Sequence changes in a minibinder for a Bacteroidota gliding motility protein

The target is a gliding motility-associated C-terminal domain-containing protein from unclassified Bacteroidota, possibly represented here by a single domain.

Target sequence: MDEDVRVTICPTTLFVPNAFTPNGDGLNDVFKPVGIRVSDYRFQVYDKWGKLSFDTNNFDEGWQGAEYPADVYYYWITYTDSDGGSQSQKGTVQLLR

Starting binder: QNNLPSKRTLRRAYPVLTAINERFRREMRKNKDNPEKRRKLLRKYKPKFIKAARKYGFPEFTFIEDEEDDEHKYVFAMIEMHILITKIKDKIAQ

Co-folded model of the target and the binder:
Amino acid sequence: MDEDVRVTICPTTLFVPNAFTPNGDGLNDVFKPVGIRVSDYRFQVYDKWGKLSFDTNNFDEGWQGAEYPADVYYYWITYTDSDGGSQSQKGTVQLLR
Amino acid sequence: QNNLPSKRTLRRAYPVLTAINERFRREMRKNKDNPEKRRKLLRKYKPKFIKAARKYGFPEFTFIEDEEDDEHKYVFAMIEMHILITKIKDKIAQ
């Protein structure tokens, strides 16, 4: 048996939407990263003053933003990829109403 | 990540970094409606954070990488410092 063949996996496997519309219409009501193949997951959202607005270790949980004004928000994601490498992603999201 | 200085060093660094960060955040909030002032404040505080990081053996911070100002850089700088100080606090408490 030959075990030396390996599939190379991209280090960045998460897509993060740049906007969401938490208006209860069933479309884009929840903000979360989309993807597979991550562990040690942490997903945080901050307001424009740097105040923590949402924080989770649960990949299936997203930010509903129901009590937050329409504005630019800031996310920070950390995880371990399938190669065991520590990864982080950061950026902005528009909360639209 | 376990690249932080020793617990004894962290106890010395924590009040210094916390004081710098608290002043930085206060000045940013005070100037919430003035992007030019916030840009100047980031330029003012970046060397203070780098000097403290070097003094206590932290990895050097470079939270302004490009040559154009980005309205989001100030917020990411505040977030990065919050995350670091929280890690230091947690490590000291262990």

All structures and binding effects described here are inferred by computation, not observed in experiments.

(1) The binder mutant R29K/H72E alters R29 in helix 1, which grazes target W49, and H72 in helix 3, which hydrogen-bonds to target Y74 and rests against Y74 and T92. The replacements are predicted to make it bind worse than the starting design, which remains the current lead. The mutant cannot be placed reliably on the target, so its contacts offer no explanation.

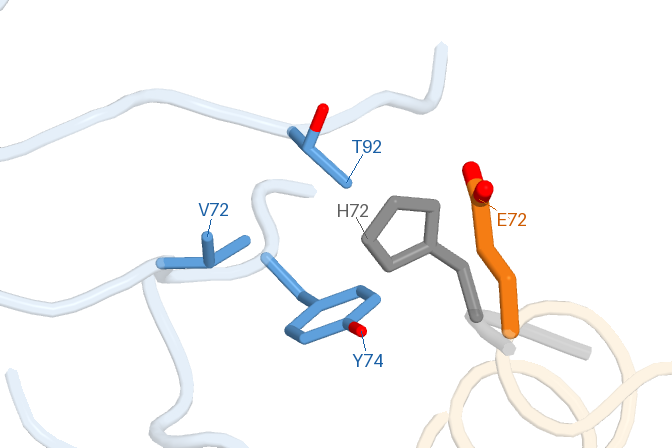
Binder H72E beside target V72, Y74 and T92, with the old side chain gray, the new one orange and target residues blue. Dashes in these pictures mark polar contacts in a single prediction; the description keeps to bonds found in a majority of the models.

(2) R25S/R29M/I83M changes R29 again, along with R25, which hydrogen-bonds to the backbone of target W49 and G50, and I83, which contacts target W76. The mutant is predicted to underperform the current lead by a wide margin. Its position is uncertain, but serine is probably too short to reach the backbone as arginine does.

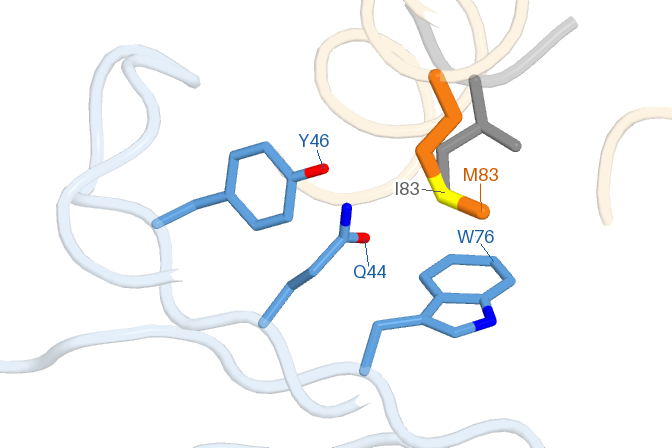
Binder I83M with target Q44, Y46 and W76.

(3) R23K/R43E/H72Y pairs a replacement of H72, next to target Y74, with changes in helices 1 and 2 at arginines that make no lasting target contact. Predicted recognition of the target is much poorer. No dependable complex emerges; the larger ring at 72 or the charge reversal at 43 could be responsible.

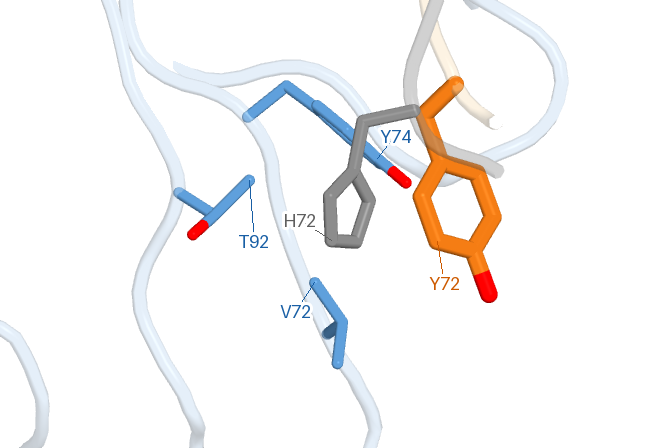
Binder H72Y with target V72, Y74 and T92.

(4) H72P/E80Q alters the helix 3 residues lying against target Y74 and T92 (H72) and target W76 (E80). The computed result is a large regression from the current lead. The binding geometry is unresolved, though proline, lacking a backbone NH, may distort the helix.

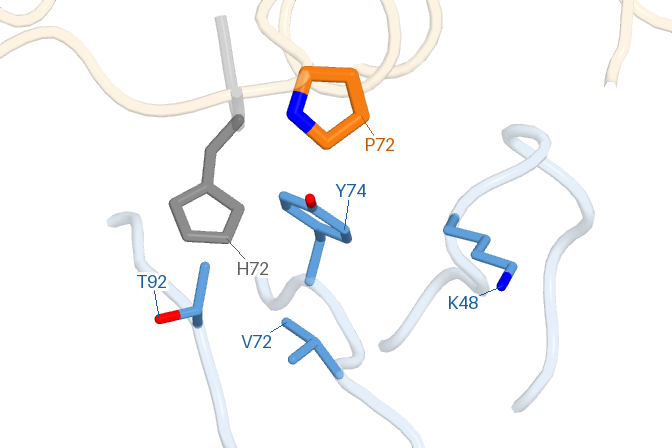
Binder H72P with target K48, V72, Y74 and T92.

(5) H72E/V75A replaces H72 together with V75, which sits against target K48 and Y74. The modelled complex is likely far looser than that of the current lead, and its arrangement is uncertain. The drop exceeds that of mutant 1, which shares H72E, hinting that alanine fills too little space at 75, although the two also differ at 29.

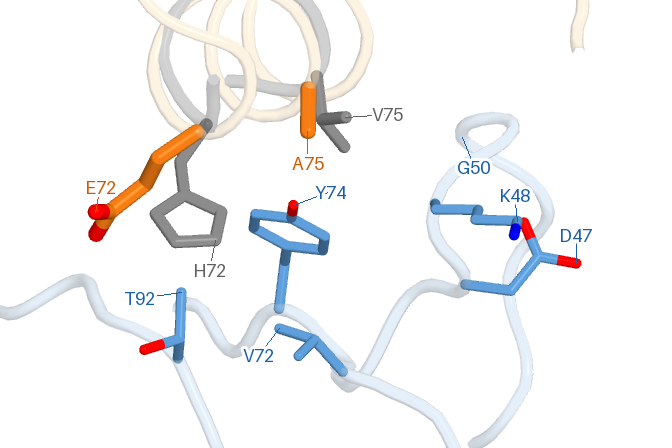
Binder H72E/V75A with target residues including K48, Y74 and T92.

(6) F76Y/E80M changes F76, whose ring lies against target Y74, W76, K90 and G91, and E80, which also contacts target W76. Together they are predicted to make binding much worse. With no trustworthy placement, one can only suggest that the added hydroxyl is hard to accommodate against this largely nonpolar patch.

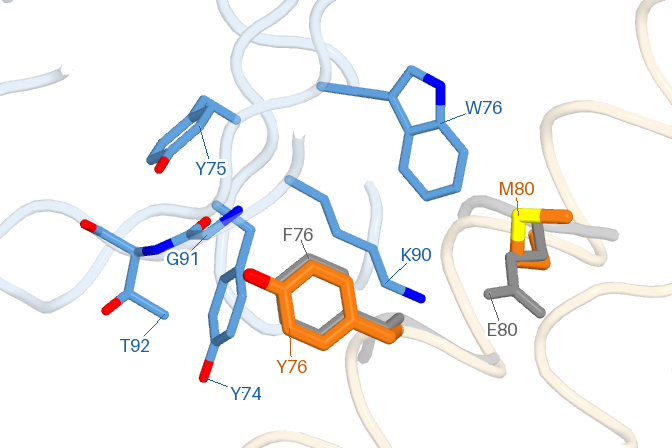
Binder F76Y/E80M with target residues including Y74, W76, K90 and G91.

(7) K32S/V75I/M78Y alters loop residue K32 and helix 3 residue M78, both against target W49, and V75, beside target K48. In the predictions it falls far short of the current lead. The model settles on no clear complex; a shorter side chain at 32 could lose contact, while bulkier ones at 75 and 78 could crowd the target loop.

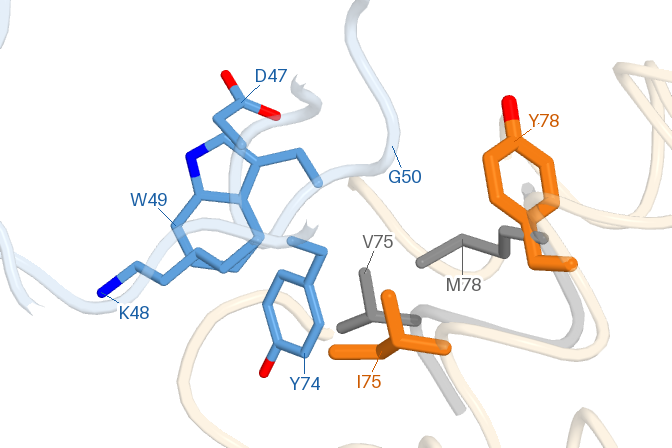
Binder V75I/M78Y with target residues including K48, W49, G50 and Y74.

(8) K32P/V75I/F76Y removes the lysine beside target W49 and enlarges two residues facing target Y74. Recognition is expected to be poorer. The placement is again unreliable. The loss is smaller than in mutants 6 and 7, so neither F76Y nor V75I invariably brings so steep a decline.

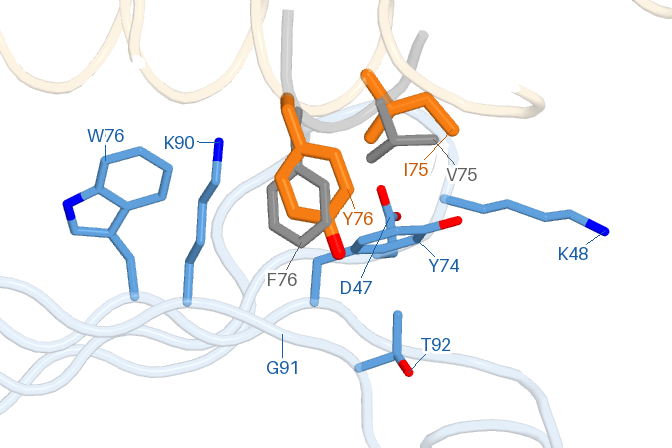
Binder V75I/F76Y with target residues including K48, Y74, W76 and K90.

(9) K32P/I79N combines the same loop replacement with one at I79, which nestles among target Y46, Y74 and W76. This is a large predicted step back from the current lead. No secure binding mode is found, but a polar amide plausibly suits these aromatic rings less well than isoleucine.

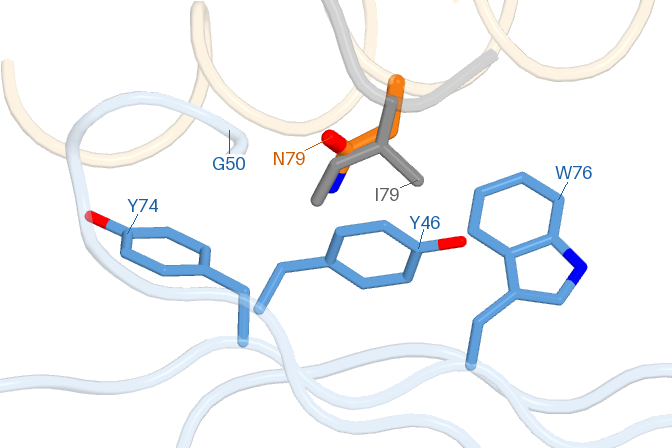
Binder I79N, laid onto the earlier design's pose, with target Y46, G50, Y74 and W76.

(10) H72Y/F76N/I83M changes three helix 3 residues spanning target T92, Y74 and W76. The complex is predicted to be far looser, and the starting design is still the current lead. The mutant's orientation is undetermined. Losing the F76 ring is a plausible cause, though the other two replacements also appeared in poor mutants.

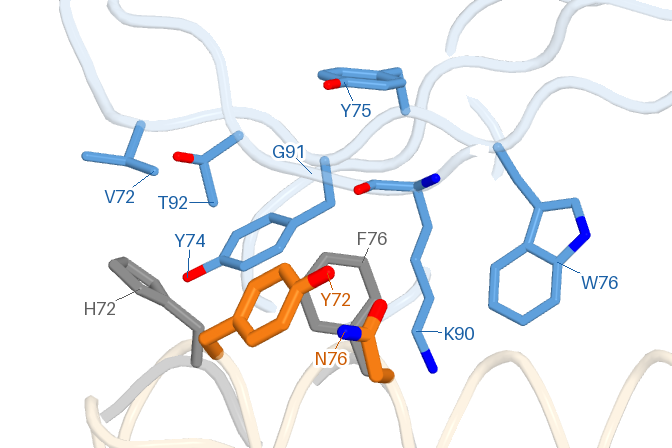
Binder H72Y/F76N, laid onto the earlier design's pose, with target residues including Y74, W76 and T92.

(11) R29K/E60N/I83V alters R29, at the edge of target W49, loop residue E60, which has no persistent target contact, and I83, on target W76. The replacements are predicted to improve binding, and all three carry forward as the current lead. K29 now lies against W49, V83 keeps the W76 contact, and N60 stays off the interface. Binder D66 and E67 gain salt bridges to target K90, and binder M78 meets target G50, although R25 loses its hydrogen bond to G50. The new charge pairing may explain the gain, but no single replacement can be credited.

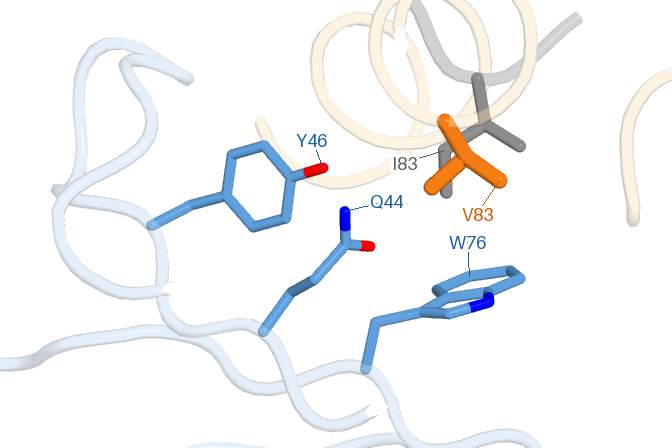
Binder I83V with target Q44, Y46 and W76.

(12) K29W/T86S changes K29, on target W49, and T86 in helix 3, which only brushes target R42 and Q44. The mutant is predicted to outperform the current lead and takes its place. W29 rests against W49, while the contacts of S86 remain marginal. Binder R25 regains its bond to the target G50 backbone and also contacts target K51. A broad ring against W49 may steady this loop contact, though T86S could contribute.

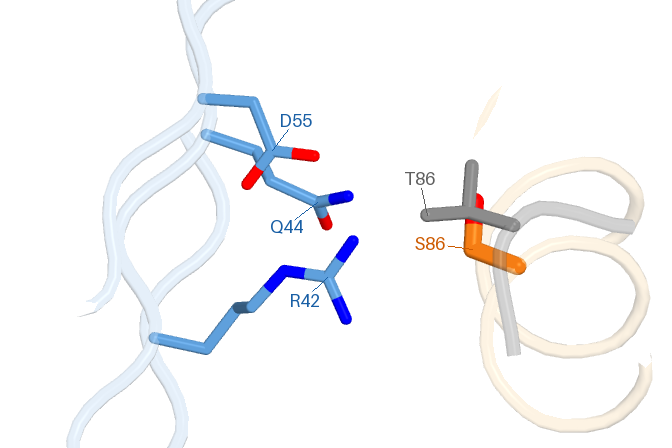
Binder T86S with target R42, Q44 and D55.

(13) W29F/I64E/F76Q alters W29, on target W49, loop residue I64, on target W76, and F76, on the patch from target Y74 to G91. Computed recognition is much poorer, so the current lead stands. F29 still contacts W49, and E64 trades W76 for a salt bridge to target K90. Q76 retains only Y74, and binder R25 loses its bond to the W49 backbone. The new salt bridge apparently cannot make up for the lost nonpolar cover on target W76.

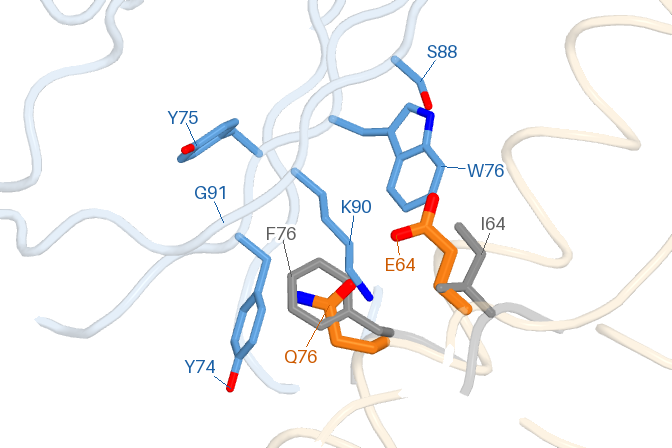
Binder I64E/F76Q with target residues including Y74, W76, K90 and G91.

(14) H72E/E80Q replaces H72, which in the current lead touches target Y74 without a hydrogen bond, and E80, on target W76. The result is a predicted improvement, and this mutant becomes the current lead. E72 only skims target Y74 and T92, and Q80 keeps the W76 contact, so the contacts do not explain the gain. Both replacements appeared earlier in poorer mutants, suggesting that their effect depends on the surrounding sequence.

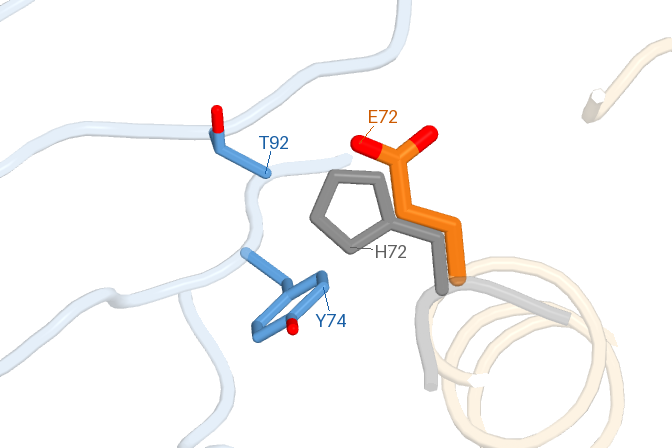
Binder H72E with target Y74 and T92.

(15) R25M/D90E changes R25, bonded to the backbone of target W49 and G50, and D90 in helix 3, which forms a salt bridge with target R42. The modelled complex is likely far looser, and neither replacement is kept. E90 preserves the salt bridge, but M25 merely touches G50. Binder E72 gains contact with target T92, while I64 and F76 lose target W76 and I79 loses target Y74. Methionine's side chain cannot donate hydrogen bonds, so their loss may let the whole interface shift.

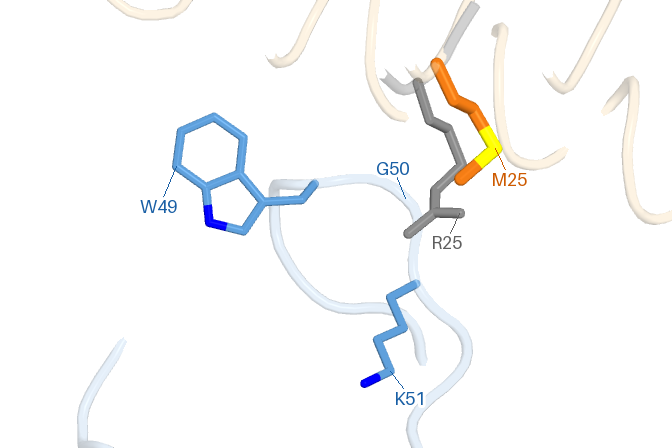
Binder R25M with target W49, G50 and K51.

(16) S86M/D90N alters S86, which in the current lead hydrogen-bonds to target Q44, and D90, paired with target R42. The replacements are predicted to weaken binding and are not carried forward. M86 contacts target L52 instead, and uncharged N90 scarcely reaches R42. Binder I64 and E72 gain contacts with target K90 and T92, respectively, but R25 loses target G50 and K51. The added nonpolar contacts probably do not compensate for the lost polar ones.

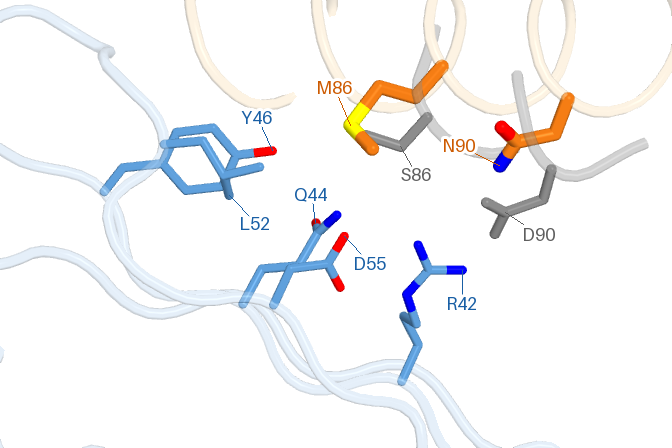
Binder S86M/D90N with target R42, Q44, Y46, L52 and D55.

The best design overall is mutant 14, which differs from the start by R29W/E60N/H72E/E80Q/I83V/T86S. It is predicted to bind far better than the starting design, with a confidently modelled interface.

Final binder: QNNLPSKRTLRRAYPVLTAINERFRREMWKNKDNPEKRRKLLRKYKPKFIKAARKYGFPNFTFIEDEEDDEEKYVFAMIQMHVLISKIKDKIAQ

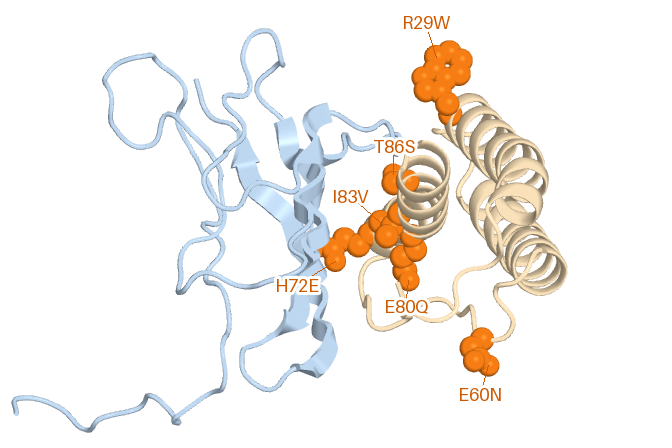
The whole final complex, with the target pale blue, the binder pale orange and side chains that differ from the start as orange spheres.

The predictions favor a binder that covers the target's aromatic strand residues Y46, Y74 and W76 with nonpolar side chains. Binder F76 and I79 sit at the center, flanked by I64, V75 and V83, with Q80 and H82 alongside, the latter hydrogen-bonded to Y46. At the target's W49 loop, they favor arginine at binder position 25 to bond to the backbone and tryptophan at 29, supported by K32 and M78. Around the edge, they favor acidic residues opposite target lysine and arginine (binder D66 and E67 for K90, binder D90 for R42) and a small hydroxyl side chain at 86 for target Q44.

The predictions disfavor mutants that remove R25, put polar groups at 76 or 79, resize V75, introduce proline at 32 or 72, or give up the polar pair at 86 and 90. Because every replacement was tested alongside others, these preferences for individual positions remain inferences.